Client: Which surface of the target does this nanobody cover?

Consultant: A mostly hydrophobic patch formed by helices, strand residues and loops, with two lysines among them. The target is a coenzyme Q-binding protein COQ10 START domain-containing protein from Pseudomonadota. Every structure and outcome here is predicted, and none is measured.

Client: The target sequence is: MDKEIKFSKVLNVSQKKAFEVVSNFEKYKEFIPGCKNSSLIERKHSVEVGCLEFNILGKEYYIESKNILSEDSIEINQIKGPFENFKGTWMVKKENDDSCKIDFHASFRLPFLLNALTPQPLIDKFSNVVIDSFIKRVI

The starting nanobody is: QVQLQESGGGLVQAGGSLRLSCAVSGITFTIDYFYWYRQAPGKQRELVAIIAEDGITYYADSAKGRFTISRDNTKNTVYLQMDNLKPEDTAVYYCNAAYLFDSYWGQGTQVTVSS

Predicted complex (target, then binder):
């Protein structure tokens, strides 16, 4: 079964500031809980390849992703990692000069054992903590 | 400070039973996952069982049918009922508790099964 994360919120910060925070992959280790490392492997125009190292529920994970950036969006595709069929998207749309709307959507499958042990409410618990960390960094 | 204390180990004859307990103190939240691991002399630590906050369980093949993991969320305590014990179950048993991005280990309790 696919797991899903959906988040939408209007923030009283400029679109540029909010997008800078969500797009600055290399800084995730400074504020994302459980993130032990965040590094850029390659950057070419609007495409970035990076890696993250996480501790989650007593286990360590390594993730590589290919991120495609526009002025207001980031498409996230897993190259290596624990997820199956991962797709993720940030959208950061300007509302006015001092506000923006941030949307995040992801869907993925977990490996067989983890999928059985990890119901959607637990996914929501983890994602809320991570999303709150992004919001605190933006505002 | 978060502390885990295992208890309930000891010496038992083959075919006997033991009940291990692991209590977590120093927290205000409910543990997401409890794990039991064991380590026999000269061997690597191996997973025995997992229990999630909602009671869903997993057992390693060596434990299936003989061991039962359970938890009491109001006491932040996990249990391992071990039945039909065999000499190869002799090991130090460790409790591991995980909450979100953190995990905590106990000091271990010795289980010795005589033939």
């Amino acid at each position: 079964m696919d797991k899903e994360i959906k988040f939408s919120k209007v923030l009283n910060v400029s679109q540029k500031k909010a997008f800078e925070v969500v797009s600055n992959f290399e800084k995730y280790k400074e504020f994302i809980p459980g993130c032990k490392n965040s590094s850029l492997i390659e950057r070419k125009h609007s495409v970035e390849v990076g890696c993250l190292e996480f501790n989650i529920l007593g286990k360590e994970y390594y993730i590589e992703s290919k991120n495609i950036l526009s002025e207001d969006s980031i498409e996230i595709n897993q190259i290596k990692g624990p997820f199956e069929n991962f797709k993720g998207t940030w959208m950061v749309k300007k509302e006015n000069d001092d506000s923006c709307k941030i949307d995040f959507h992801a869907s993925f499958r977990l490996p067989f054992l983890l999928n059985a042990l990890t119901p959607q409410p637990l996914i929501d618990k983890f994602s809320n903590v991570v999303i709150d960390s992004f919001i605190k960094r933006v505002i | 400070q978060v502390q885990l204390q295992e208890s309930g180990g000891g010496l038992v004859q083959a075919g006997g039973s033991l009940r291990l307990s692991c209590a977590v103190s120093g927290i205000t939240f409910t543990i997401d996952y409890f794990y039991w691991y064991r380590q026999a002399p000269g061997k690597q630590r191996e997973l025995v069982a997992i229990i999630a906050e909602d009671g869903i369980t997993y057992y390693a093949d060596s434990a299936k049918g003989r061991f039962t993991i359970s938890r009491d969320n109001t006491k932040n305590t996990v249990y391992l009922q071990m039945d039909n014990l065999k000499p190869e179950d002799t090991a130090v048993y460790y409790c591991n508790a995980a909450y979100l991005f953190d995990s905590y280990w106990g000091q271990g309790t010795q289980v010795t099964v005589s033939s």

Numbering is sequential along each chain, with no antibody scheme. What happens with D32N in CDR1 and I50V in CDR2?

Consultant: Predicted affinity is about unchanged, so the starting design remains the current lead. N32 loses the salt bridge to target K125, keeps target L57 and adds L122. V50 rests on target L117, which I50 only grazes, and binder Y35 gains contact with target K59. The extra packing may offset the lost charge pair.

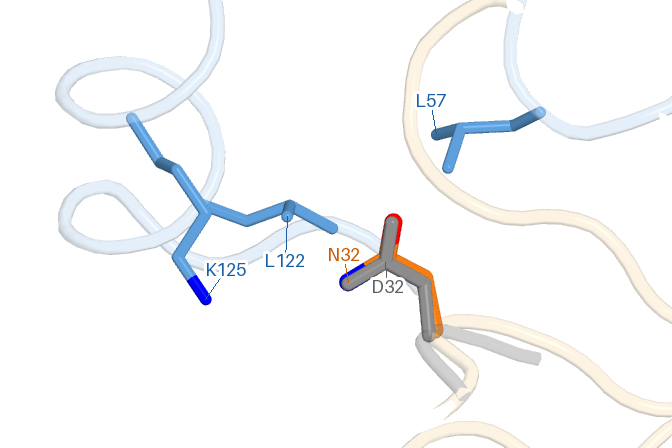
D32N is shown with the old side chain gray, the new one orange, and target L57, L122 and K125 blue. Here and below, any dashes link polar atoms that lie close in one sampled model; the text counts only contacts that most of the models share.

Client: What about D32S with F101R in CDR3?

Consultant: Predicted affinity decreases sharply, and the variant has no reliable pose. Binder F101 normally sits among target P33, G34, I56, F126, V129 and V130. That nonpolar pocket probably suits a charged arginine poorly, though serine also gives up the K125 salt bridge.

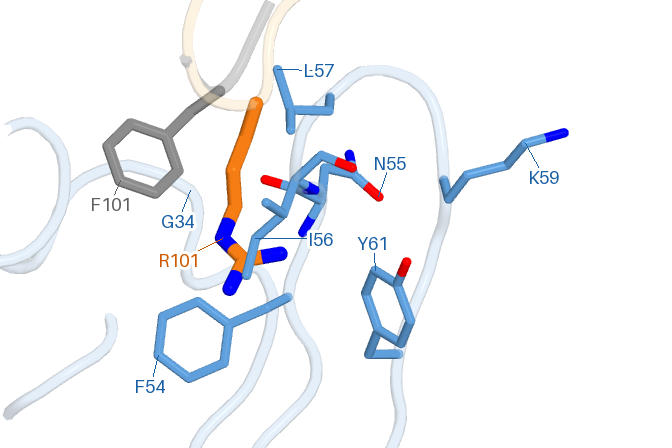
F101R is overlaid on the earlier design's pose, near target G34, I56 and L57.

Client: And Y58F in CDR2 with A98K in CDR3?

Consultant: There is a large decrease in predicted affinity, and the binder's placement becomes uncertain. In the current lead, Y58 lies against target L113 and A98 against target L57. Phenylalanine only drops a hydroxyl, so a long, charged lysine beside leucine seems the likelier problem.

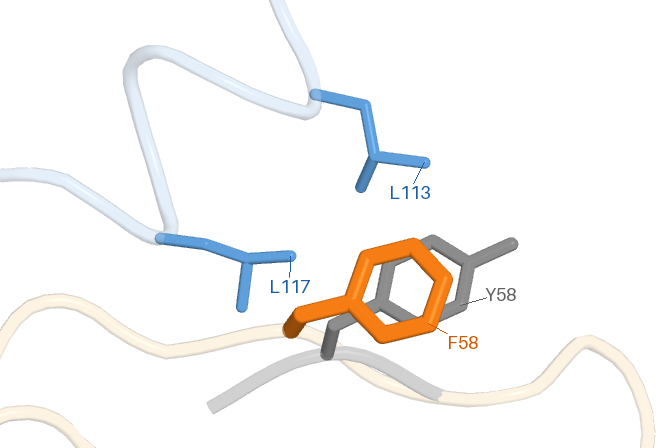
Y58F appears with target L113 and L117.

Client: How do E53Y in CDR2 and S103E in CDR3 fare?

Consultant: Predicted affinity decreases steeply, with no trustworthy pose. Binder E53 only brushes target K125, as S103 does target G58, so these contacts do not explain the loss.

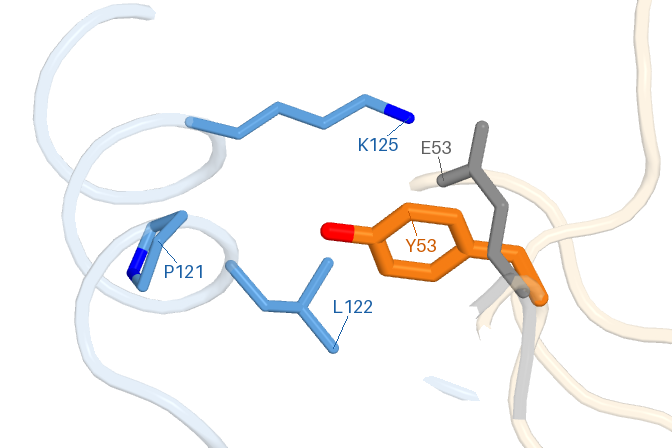
E53Y is drawn with target P121, L122 and K125.

Client: What do A98G and F101I do?

Consultant: They decrease predicted affinity. G98 scarcely reaches target L57, and I101 keeps target P33, I56 and F126 but loses G34, V129 and V130. Binder Y35 and M100's predecessor, L100, lose their hydrogen bonds to the L57 backbone, while I101 gains one and nearby packing shifts. The smaller side chains seem to fill the site less well.

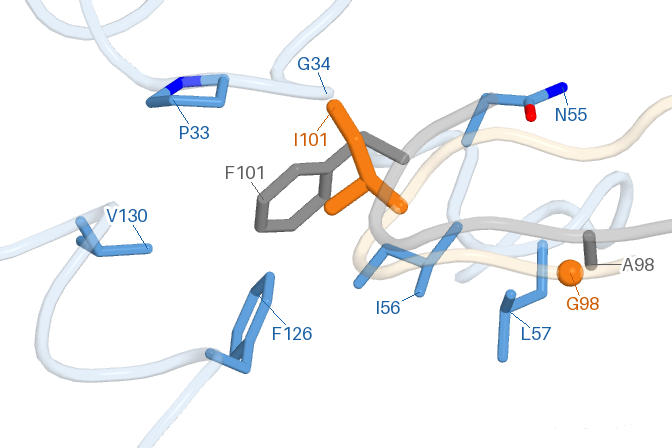
F101I and A98G are shown with target P33, I56, L57 and F126.

Client: What about D32Q with Y35W, both in CDR1?

Consultant: Predicted affinity decreases, and no dependable pose emerges. Glutamine cannot form a salt bridge with target K125, but neither can the asparagine tolerated earlier. That points tentatively to tryptophan, which is bulkier and lacks the hydroxyl Y35 offers the target L57 backbone.

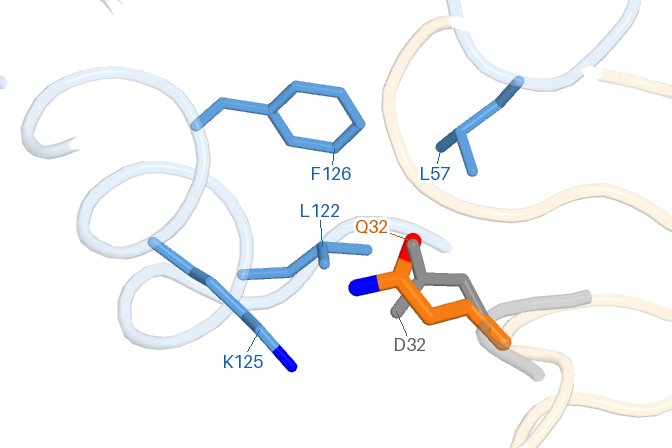
D32Q appears with target L57, L122 and K125.

Client: And D32G with Y99S and L100R in CDR3?

Consultant: Predicted affinity decreases greatly, leaving the pose unresolved. All three original residues touch target K125, and L100 also packs against target F126. Removing an acid and adding arginine near that lysine may cause repulsion, but the edits cannot be judged separately.

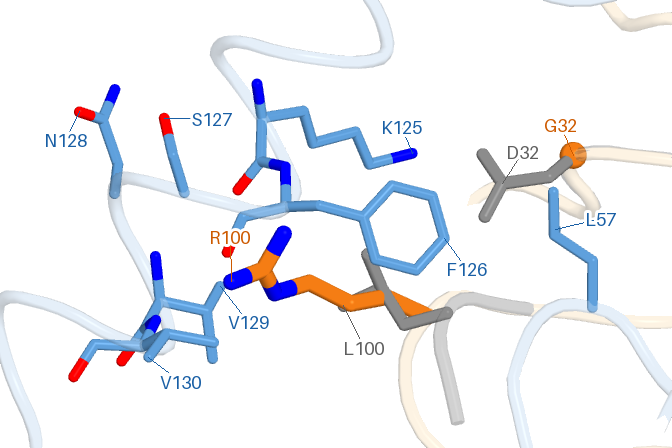
L100R and D32G are overlaid on the earlier design's pose, near target L57, K125 and F126.

Client: What comes of Y33F in CDR1 with L100M?

Consultant: Predicted affinity increases, and this variant becomes the current lead. F33 keeps its packing against target L57, L117 and L122, while shedding hydrogen bonds to T118 and the L117 backbone. M100 retains the backbone bond to target L57 and contact with K125 and F126, and now reaches V129. Binder Y35 also gains packing against target K59. Flexible methionine may fit this nonpolar surface better, though either edit could be responsible.

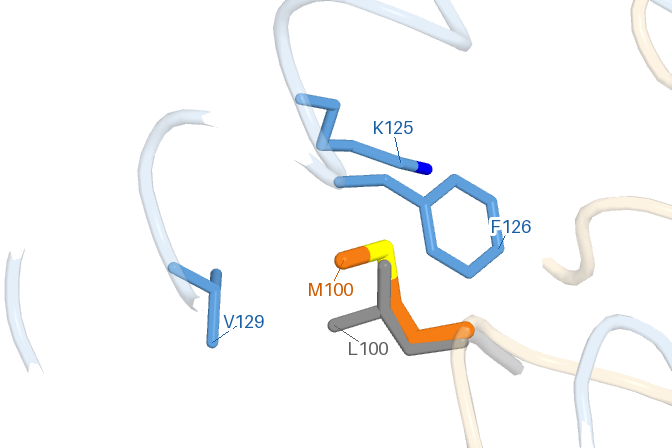
L100M is drawn with target K125, F126 and V129.

Client: How about A52F in CDR2 with F101Q?

Consultant: The pair brings a large decrease in predicted affinity, without a credible pose. Polar glutamine probably replaces the pocket-filling ring poorly. Binder A52 only skims target L117, and whether phenylalanine fits there is unclear.

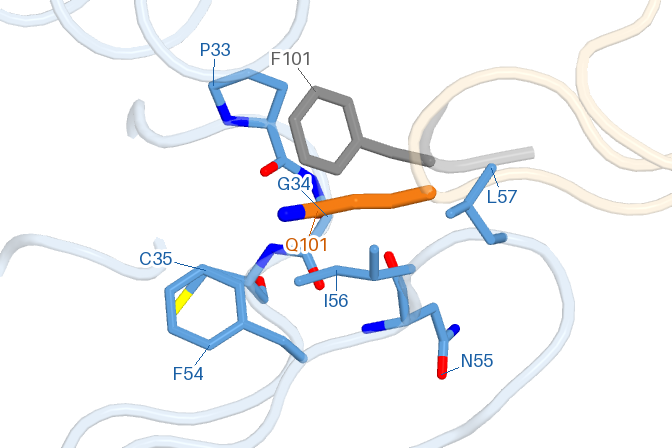
F101Q is overlaid on the earlier design's pose, near target P33, G34 and I56.

Client: And Y35M with F101L?

Consultant: Predicted affinity decreases sharply, and the binder cannot be placed reliably. Methionine cannot reproduce Y35's hydrogen bond to the target L57 backbone, and leucine lacks F101's broad, flat face. Hydrophobicity alone seems insufficient at one or both positions.

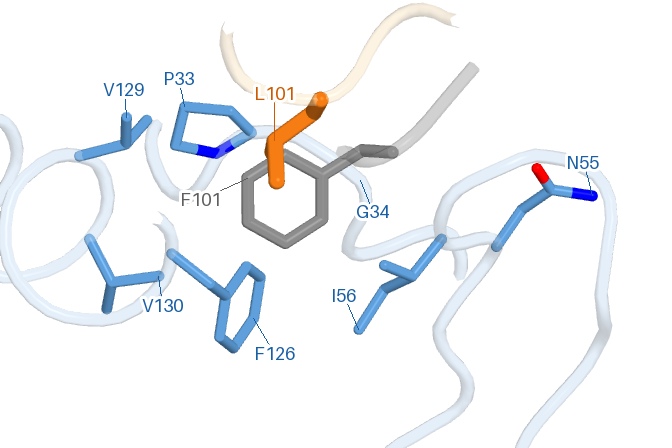
F101L appears with target P33, I56, F126 and V129.

Client: What happens with D32E and F33M?

Consultant: Predicted affinity increases, so both edits join the current lead. E32 keeps the salt bridge to target K125 and contact with L57, and adds L122. M33 lets go of L122 but holds target L57 and L117. Binder Y99 gains a hydrogen bond to K125, while F101 loses target V130. The longer acid plausibly combines charge pairing with better packing, though its effect is not isolated.

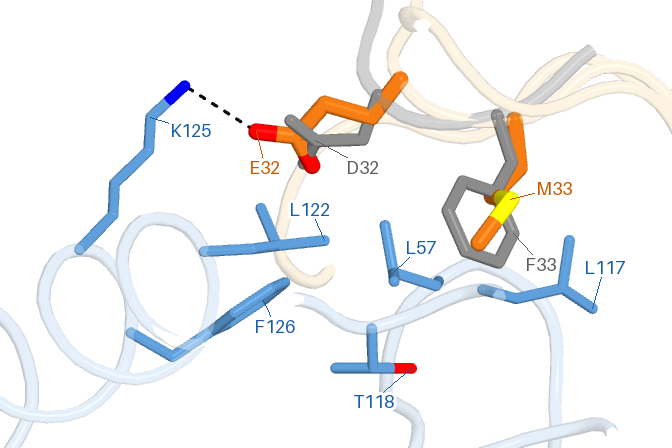
D32E and F33M are shown with target L57, L117, L122 and K125.

Client: What about I56F in the binder's CDR2, with A98H?

Consultant: Predicted affinity decreases steeply, with no settled pose. In the current lead, binder I56 meets target L117 and A98 meets target L57. Either new ring may crowd its site.

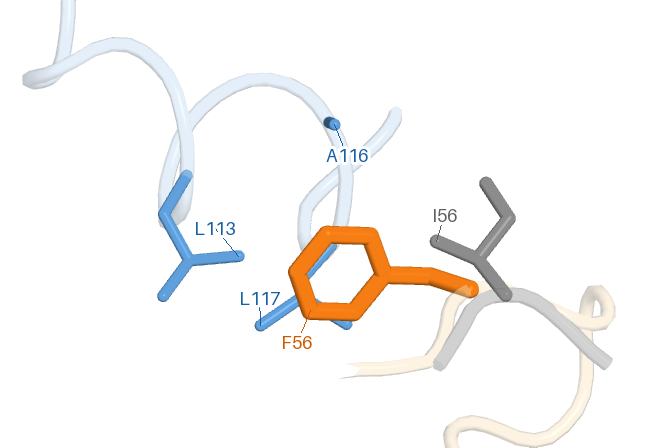
Binder I56F is overlaid on the earlier design's pose, near target L113, A116 and L117.

Client: And E32K with Y58M?

Consultant: A large decrease in predicted affinity follows, and the pose is uncertain. Lysine puts a like charge where E32 pairs with target K125, which probably repels it. Methionine also removes the ring resting on target L113.

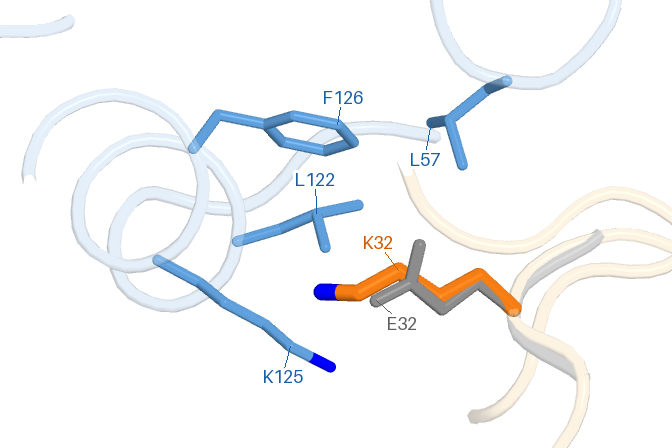
E32K is overlaid on the earlier design's pose, near target L57, L122 and K125.

Client: How do I56T and F101Y fare?

Consultant: Predicted affinity decreases. T56 still touches target L117, and Y101 keeps the pocket contacts while adding a hydrogen bond to the target F126 backbone. However, binder Y99 loses its bond to target K125. That loss, or the cost of placing hydroxyls against nonpolar surfaces, may outweigh the gain.

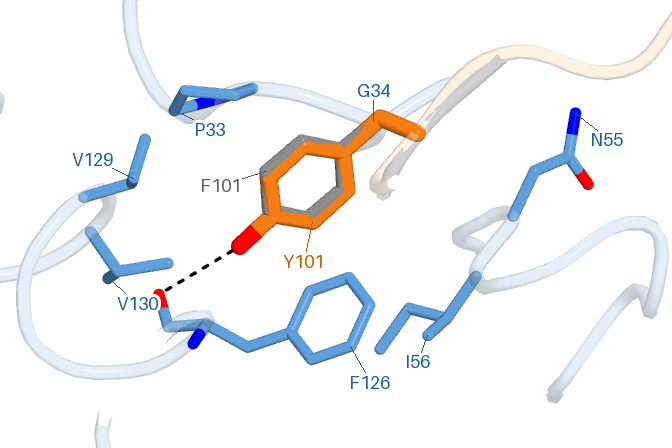
F101Y is drawn with target P33, G34, I56 and F126.

Client: What about T30I in CDR1, with T57S and Y58H in CDR2?

Consultant: Together they increase predicted affinity and are carried into the current lead. H58 lies against target L113, as tyrosine does. Binder positions 30 and 57 have no stable target contact before or after, so contacts at the edited sites leave the gain unexplained.

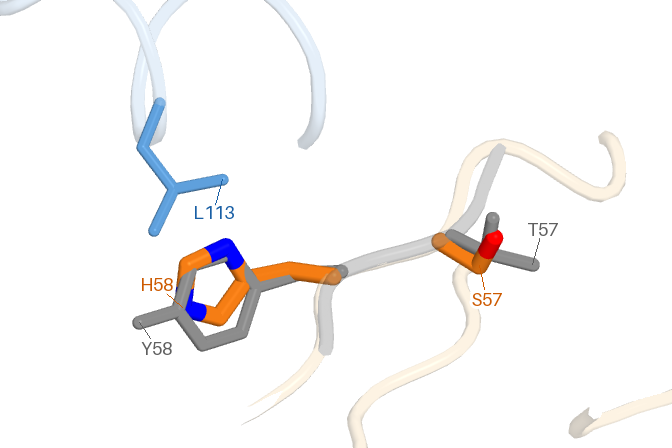
Y58H and T57S appear with target L113.

Client: And I50V, I56M and Y99F?

Consultant: Predicted affinity decreases greatly. V50 keeps contact with target L117, and binder residue 56 shifts from target A116 to L117. F99 still packs against target K125 but has no hydroxyl to bond with it. Since I50V is tolerated in an earlier variant, the lost bond or the methionine seems the likelier cause.

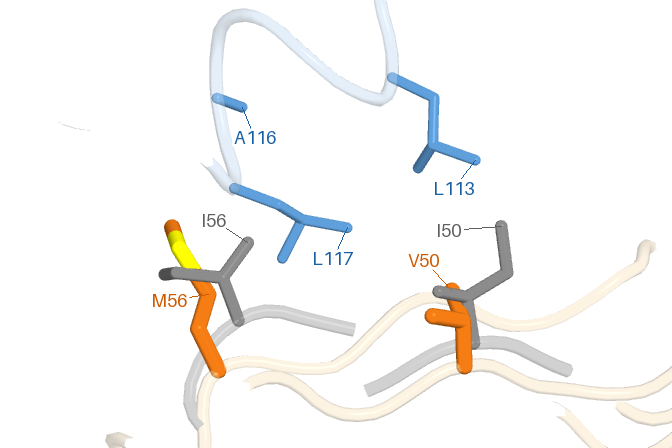
Binder I56M and I50V are shown with target L113, A116 and L117.

Client: Which design is best overall?

Consultant: The one carrying T30I, D32E, Y33M, T57S, Y58H and L100M. Its predicted affinity is far above that of the start, and its interface is modelled with confidence. Its sequence is: QVQLQESGGGLVQAGGSLRLSCAVSGITFIIEMFYWYRQAPGKQRELVAIIAEDGISHYADSAKGRFTISRDNTKNTVYLQMDNLKPEDTAVYYCNAAYMFDSYWGQGTQVTVSS

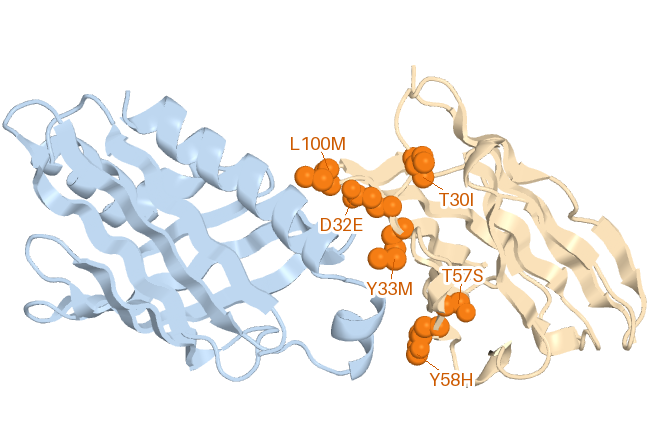
The final complex shows the target in pale blue, the binder in pale orange, and side chains that differ from the start as orange spheres.

Client: So what does this target want from a binder?

Consultant: The predictions favor a hydrophobic CDR3 anchor: phenylalanine at 101 in the pocket around target P33, I56 and F126, methionine at 100 reaching target V129, and a small alanine at 98 against target L57. The L57 backbone takes hydrogen bonds from binder Y35 and M100, while framework Y37 bonds to target K59.

They also favor glutamate at 32 and tyrosine at 99 as partners for target K125. Nonpolar binder M33, I50 and I56 cover target A116 and L117, and a ring such as histidine at 58 meets target L113.

They disfavor positive charge near target K125, bulk at binder position 98, and replacing binder Y35, I56, Y99 or F101. Because every variant combines edits, each single-position preference remains an inference.